The target is acylphosphatase: MKKRLEAKVYGRVQVVMFRDFTQRNARKLGLTGFARNETDGTVWVVAEGEEEKLKLLLAKLNRGPMFARVEEVEIEWKEPSGKFRDFAIEYAN

The starting antibody Fv, numbered sequentially along each chain, is: VH: QVQLVQSGAEVKKPGASVKVSCKASGYTFTDYAIHWVRQAPGQGLEWMGYIDPESGRTKYNEKFKGKATMTSDTSASTAYMELSSLRSDDTAVYYCARKLGPHATAFGYWGQGTTVTVSS VL: DIVMTQSPSTLSASVGDRVTITCKASQSILAELAWYQQKPGKAPKLLISDASTLQSGVPSRFSGSGSGTEFTLTISSLQPDDFATYFCQQGLVLPRTFGQGTKLEIK

Predicted complex (target, then binder):
């Protein structure tokens, strides 16, 4: 069953290739959505796909890439939009 | 040689408050959050929440919202947890803890514990 | 909240015994599980992270296994220093939750 995971990643998580890390892992898991740096220093992640695959992505987000320090991943589960075709890196204005 | 040293035991009456300290050494204090874990007598461990001294962000387990207030003093490399409106069921050992490393989810470093006894 | 349930609650064993403690999660936590040892009056000590990764300085007689919802901690040959209470803890979601503990006693 498809679900939507929305996650806000806190810690030392920007300028450490976090969005690239998230995109690579999401693509391997067959998930769609995006990752975006936020002006408050967090990374925003929206992912859609099978719930068990979303949990695997969540485990990766709790770890982060080599130079990150992840303190918390705040999550919400939602109904999927069906709007995403791939997993992208987005930029905030 | 990461070390977390907590303040000494406290005996309080119901309705009082208590502030427990956790002094960190052996690492850069702002690089890690300080988590708090409770252990009531003869009971298991309960995660209470954390303070991230870099940002000042706190997160509380819903069970302890309104009971616990977590703060830090970066100049003293010290985290604090205040418990308000104490009741007898707040009697417990309170630990501060830090994650093992930047990619860990487990607590690798623990303070020695602070016993808080609430008795009438 | 993810409920972590340990069994048995108390285990009596002799030096040299092989002992196994189990931990069950109320839903899949993948391999996001830690094991701690706690002696009376002392803070918990991390033994195993990520279900099976032995921590530096922990004797090799300790091992962990499992994934999903069922996990085990095994001590291959019990030593006097191993009599303690053992806790599991899930690391997948907040709040972090612990098992209720398993007290390992000398028979």
């Amino acid at each position: 069953m498809k679900k939507r995971l929305e996650a806000k990643v806190y810690g030392r998580v920007q300028v450490v290739m976090f969005r690239d890390f998230t995109q690579r892992n999401a693509r391997k898991l067959g998930l769609t959505g995006f990752a975006r740096n936020e002006t408050d220093g967090t990374v925003w992640v929206v992912a859609e796909g099978e719930e068990e695959k979303l949990k695997l992505l969540l485990a990766k987000l709790n770890r982060g890439p080599m130079f990150a320090r992840v303190e918390e991943v705040e999550i919400e589960w939602k109904e999927p939009s069906g709007k995403f075709r791939d997993f992208a890196i987005e930029y905030a204005n | 040689q990461v070390q977390l040293v907590q303040s000494g035991a406290e005996v309080k009456k119901p309705g009082a408050s208590v502030k427990v300290s956790c002094k960190a050494s052996g690492y850069t204090f702002t690089d890690y959050a300080i988590h708090w874990v409770r252990q009531a007598p003869g009971q298991g461990l309960e995660w209470m929440g954390y303070i991230d001294p870099e940002s000042g962000r706190t997160k509380y387990n819903e069970k302890f919202k309104g009971k616990a207030t977590m703060t830090s003093d970066t100049s003293a490399s010290t985290a604090y947890m205040e418990l308000s409106s104490l009741r007898s069921d707040d009697t417990a050992v309170y630990y501060c803890a830090r994650k093992l490393g930047p990619h860990a989810t487990a607590f690798g470093y623990w303070g020695q514990g602070t016993t808080v006894t609430v008795s009438s | 909240d993810i409920v972590m349930t340990q069994s048995p609650s108390t285990l009596s064993a002799s030096v040299g015994d092989r002992v196994t403690i189990t931990c069950k999660a109320s839903q899949s936590i993948l391999a996001e599980l830690a094991w701690y040892q706690q002696k009376p009056g002392k803070a918990p000590k991390l033994l195993i992270s990520d279900a099976s990764t032995l921590q530096s300085g922990v004797p090799s007689r300790f091992s962990g296994s499992g994934s999903g919802t069922e996990f085990t901690l095994t001590i291959s040959s019990l030593q006097p220093d191993d009599f303690a209470t053992y806790f599991c803890q899930q690391g997948l979601v907040l709040p972090r939750t612990f098992g209720q503990g398993t007290k390992l006693e000398i028979k």

All structures and binding effects here are computed predictions, not measurements.

The heavy-chain A33->K variant is predicted to associate far less readily than the starting design. The alanine rests against target E71, and with lysine the complex cannot be modelled reliably. Lysine may simply be too long for this spot despite its complementary charge, so the alanine stays.

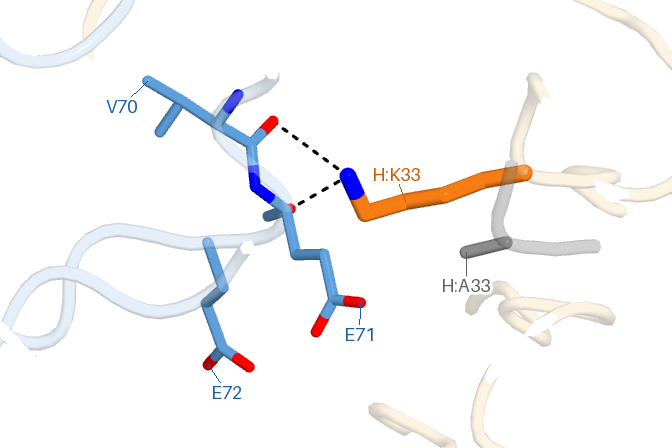
Heavy-chain A33->K beside target V70, E71 and E72, with the old side chain gray, the new one orange and target residues blue. In every panel, a dashed line is a polar contact in that particular model; the text goes by what most predictions agree on, which may be fewer bonds.

Once light-chain L30->V + V93->Y + L94->K is introduced, the antibody is predicted to bind more tightly. V30 keeps contact with target K55 and L56 and adds A59, while Y93 reaches target L58 as well as I75. K94 still lies against target E72 but now forms a salt bridge with it. That pairing is a plausible contributor, though this variant cannot separate the mutations. All three carry forward.

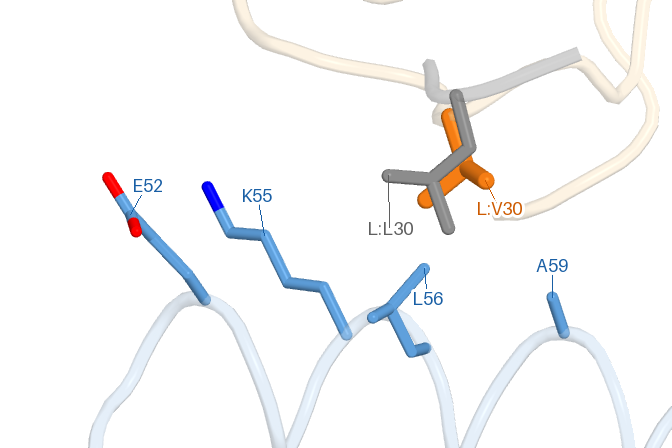
Light-chain L30->V with target E52, K55, L56 and A59.

Applied to the best design so far, light-chain D50->E + G91->I + L92->F shows about the same predicted binding. E50 preserves the salt bridge to target R63, and I91 finds no lasting partner. F92 adds contact with target K55 but loses a backbone hydrogen bond to target N62. Gains and losses may cancel, and the set is left behind.

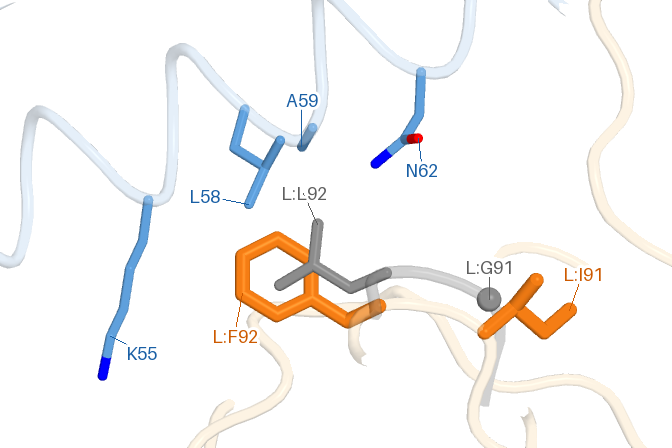
Light-chain L92->F and G91->I with target K55, L58, A59 and N62.

Heavy-chain H35->L is computed to be roughly neutral for binding. Leucine cannot replace the histidine's hydrogen bond to target E71 and makes no steady contact of its own. That bond seems dispensable, although a new one between light-chain S28 and target E52 may compensate. H35 stays.

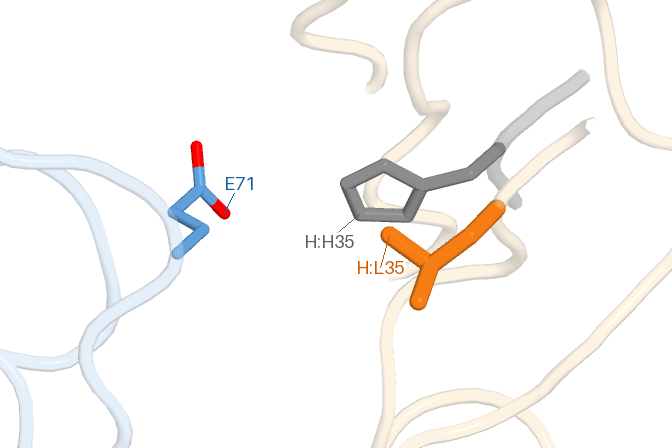
Heavy-chain H35->L with target E71.

The variant with heavy-chain D52->E + heavy-chain K99->N + light-chain E32->I is predicted to associate less readily than the best design so far. Each mutation removes a salt bridge, to target R69, E71 and R63 respectively. E52 and N99 of the heavy chain only graze the target, while light-chain I32 retains contact with target A59. Lost charge pairing probably matters, but no single mutation can be blamed, and none is kept.

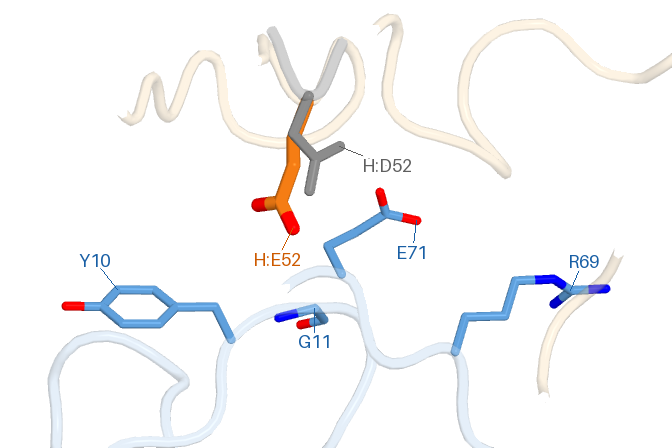
Heavy-chain D52->E with target Y10, G11, R69 and E71.

With heavy-chain H103->V, the antibody becomes a weaker binder in the predictions. The histidine, in CDR-H3, hydrogen-bonds to the backbone of target R63, P65 and M66 and nestles against R63 and M66. Valine's side chain cannot make those bonds and only brushes this stretch. Neighbouring heavy-chain P102 also loses contact with target R69. The histidine is retained.

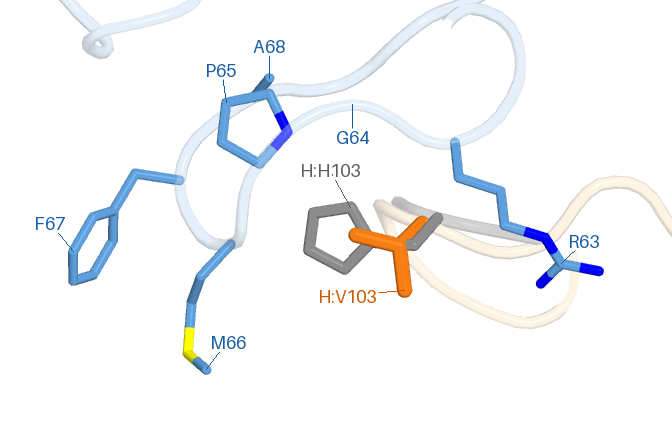
Heavy-chain H103->V beside the target stretch from R63 to A68.

The heavy-chain H103->I variant shows reduced predicted binding and is set aside. Isoleucine does lie against target R63, but the backbone hydrogen bonds and the heavy-chain P102 contact with target R69 disappear again. Together, the two replacements suggest that this site needs a polar partner for the target's backbone, which a branched hydrocarbon cannot supply.

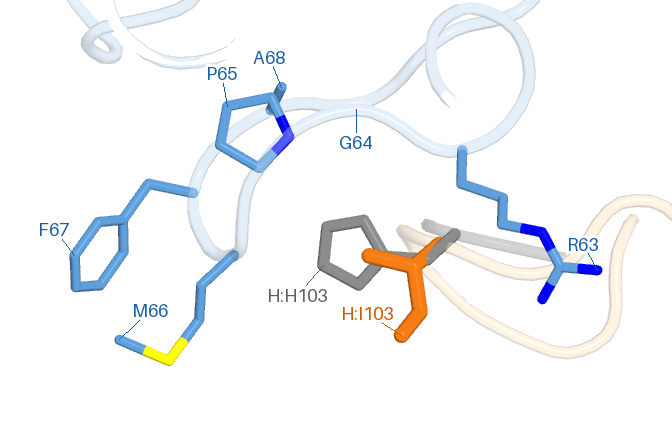
Heavy-chain H103->I beside the target stretch from R63 to A68.

Applied to the best design so far, heavy-chain E54->D is predicted to be about neutral. The shorter aspartate keeps the salt bridges to target R12 and R69, so charge appears to matter more than reach here. The glutamate remains.

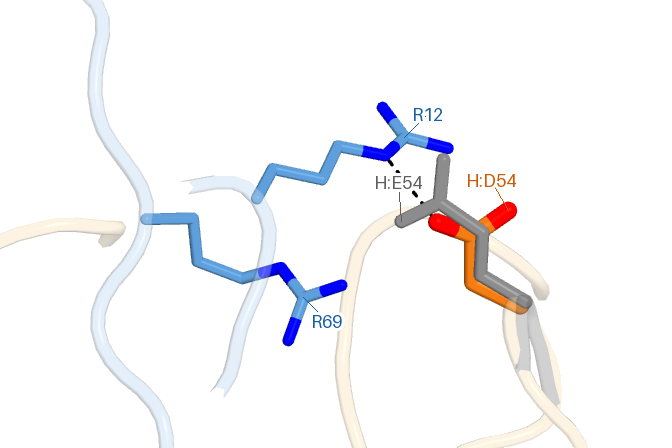
Heavy-chain E54->D with target R12 and R69.

The heavy-chain T30->S variant is expected to associate about as readily as the best design so far. Both residues only skim target R12 and R69, so removing a methyl group probably costs little. The mutation is not carried forward.

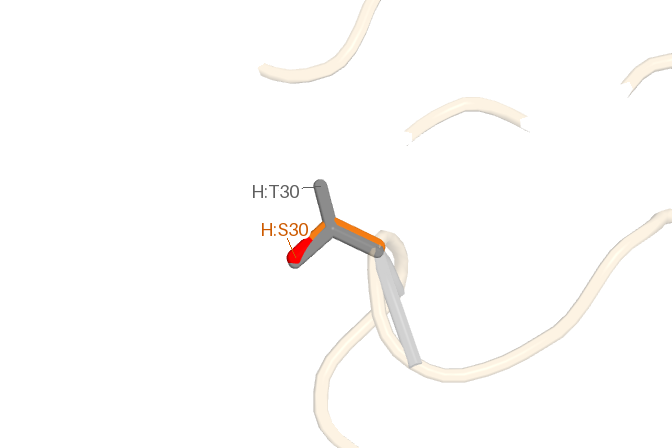
Heavy-chain T30->S, with no target residue close enough to be drawn.

Once heavy-chain Y32->F is introduced, predicted binding is neither noticeably tighter nor weaker. Either ring makes only glancing contact with target R69, which suggests that the hydroxyl contributes little in this design. The tyrosine stays.

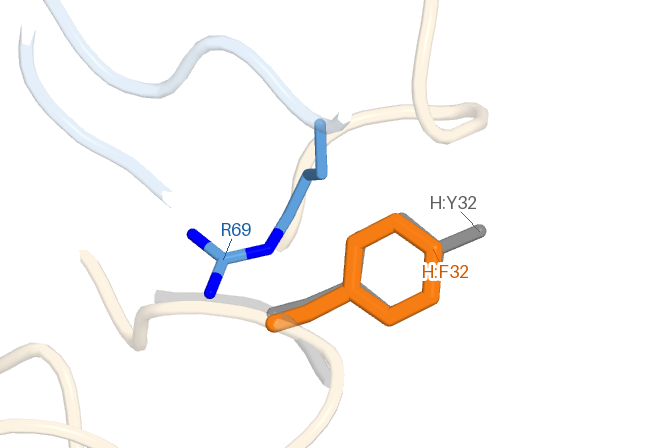
Heavy-chain Y32->F with target R69.

The heavy-chain T105->V variant shows essentially unchanged computed binding. Threonine sits at the fringe of the interface near target N62, and the similarly sized valine only brushes target N62 and R63. The position seems indifferent to this loss of polarity, and threonine is kept.

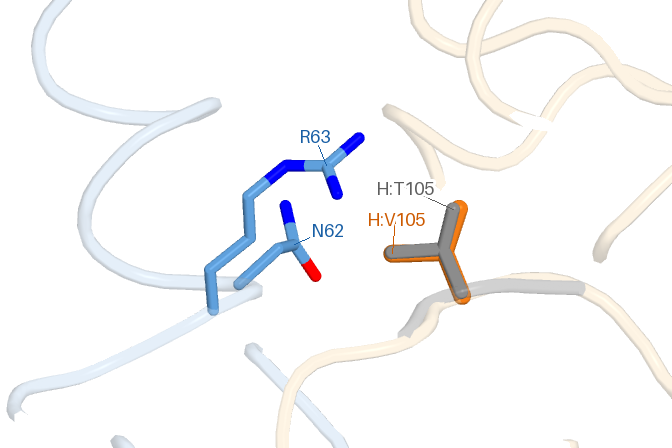
Heavy-chain T105->V with target N62 and R63.

Applied to the best design so far, light-chain Y93->V is predicted to favor binding, and it carries forward. Restoring the starting valine gives up most of the contact with target L58 and I75, so local contacts do not explain the gain. Shifts elsewhere may help: heavy-chain K59 trades target Y10 for a salt bridge with target E72, and light-chain S28 gains hydrogen bonds to target E52 and K55. The earlier improvement therefore probably came from light-chain V30, K94 or both.

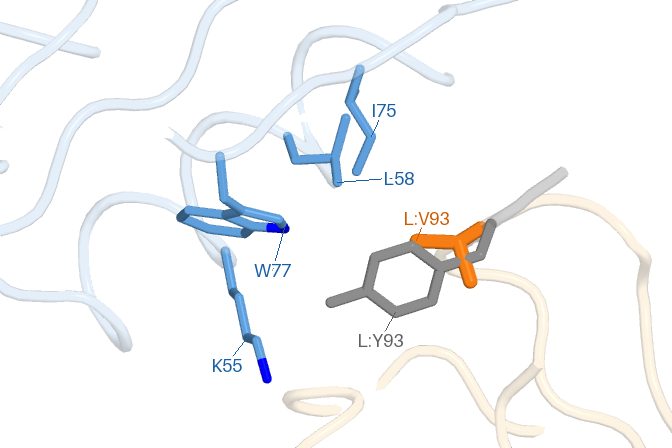
Light-chain Y93->V with target K55, L58, I75 and W77.

The light-chain S28->H + V30->Y + D50->Q variant is predicted to associate far less readily and is dropped. Beforehand, S28 hydrogen-bonds to target E52 and K55, V30 sits against target K55 and L56, and D50 pairs with target R63. Afterwards, no dependable bound structure emerges. Larger side chains may crowd the target helix while glutamine removes a charge pair, but their separate effects are unknown.

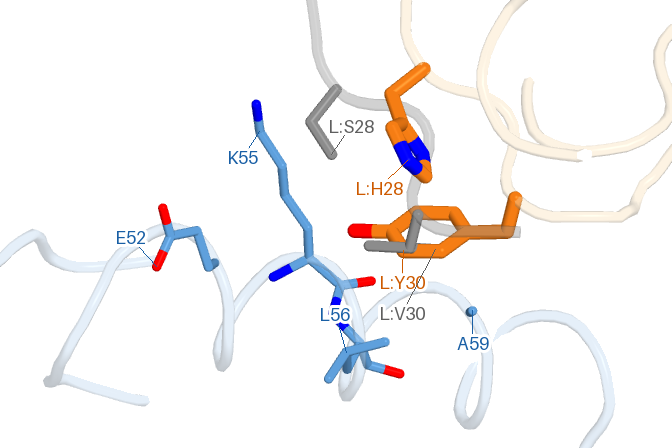
Light-chain V30->Y and S28->H with target E52, K55, L56 and A59.

With heavy-chain D52->N, the antibody becomes a tighter binder in the predictions. The aspartate pairs with target R69 in earlier designs, but in the best design so far it sits close to the like-charged target E71. Asparagine, similar in size but neutral, rests against E71 and hydrogen-bonds to it, probably replacing repulsion with attraction. That same glutamate also gains a hydrogen bond from heavy-chain Y50 and a salt bridge from heavy-chain R57. The mutation is kept.

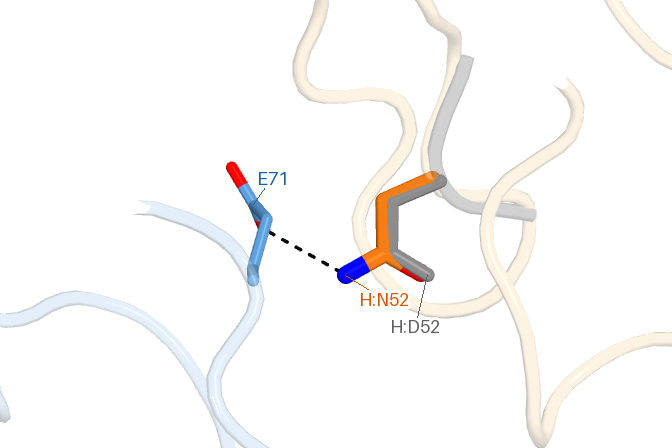
Heavy-chain D52->N with target E71.

The variant with heavy-chain K59->R + light-chain D50->Y + light-chain L92->E shows reduced predicted binding. R59 keeps the salt bridge to target E74 but lets go of target E72, and light-chain Y50 touches target R63 without pairing with its charge. E92 adds hydrogen bonds to target A59 and N62 while losing contact with target K55. The lost salt bridges may outweigh the new bonds, though no mutation is tested alone. None is kept.

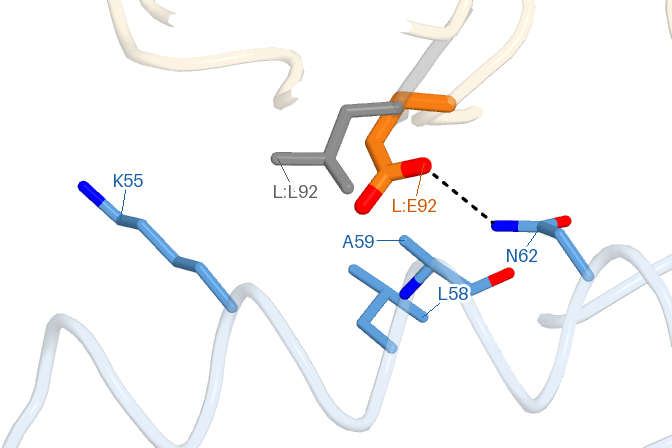
Light-chain L92->E with target K55, L58, A59 and N62.

The best design overall combines heavy-chain D52->N with light-chain L30->V + L94->K. Its interface is modelled with confidence, and it is predicted to bind far better than the start.

Its sequence is: VH: QVQLVQSGAEVKKPGASVKVSCKASGYTFTDYAIHWVRQAPGQGLEWMGYINPESGRTKYNEKFKGKATMTSDTSASTAYMELSSLRSDDTAVYYCARKLGPHATAFGYWGQGTTVTVSS VL: DIVMTQSPSTLSASVGDRVTITCKASQSIVAELAWYQQKPGKAPKLLISDASTLQSGVPSRFSGSGSGTEFTLTISSLQPDDFATYFCQQGLVKPRTFGQGTKLEIK

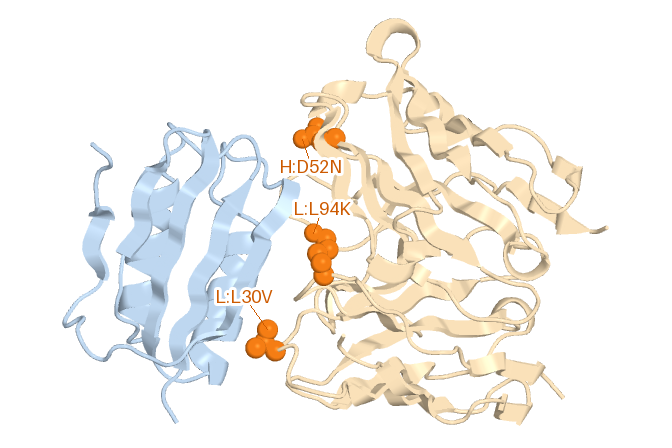
The whole final complex, with the target pale blue, the binder pale orange and side chains that differ from the start as orange spheres.

Against this target, the predictions favor matching charge patch by patch. The acidic strand carrying target E71, E72 and E74 suits positive side chains at heavy-chain 57 and 59 and light-chain 94, along with neutral hydrogen-bond partners at heavy-chain Y50 and N52. The target's arginines suit acids: heavy-chain D31 and either glutamate or aspartate at heavy-chain 54 for the R12 and R69 patch, and light-chain E32 and D50 for R63.

They also favor histidine at heavy-chain 103, where it bonds to the target backbone around R63 and M66. Along the target helix from E52 to A59, the preferred arrangement is a small polar light-chain S28 with aliphatic light-chain V30 and L92.

The predictions disfavor lysine at heavy-chain 33, a negative charge at heavy-chain 52, valine or isoleucine at heavy-chain 103, and tyrosine in place of valine at light-chain 93. Less certainly, since these mutations come only in groups, they argue against bulky residues at light-chain 28 and 30 and against removing the acids that hold target R63.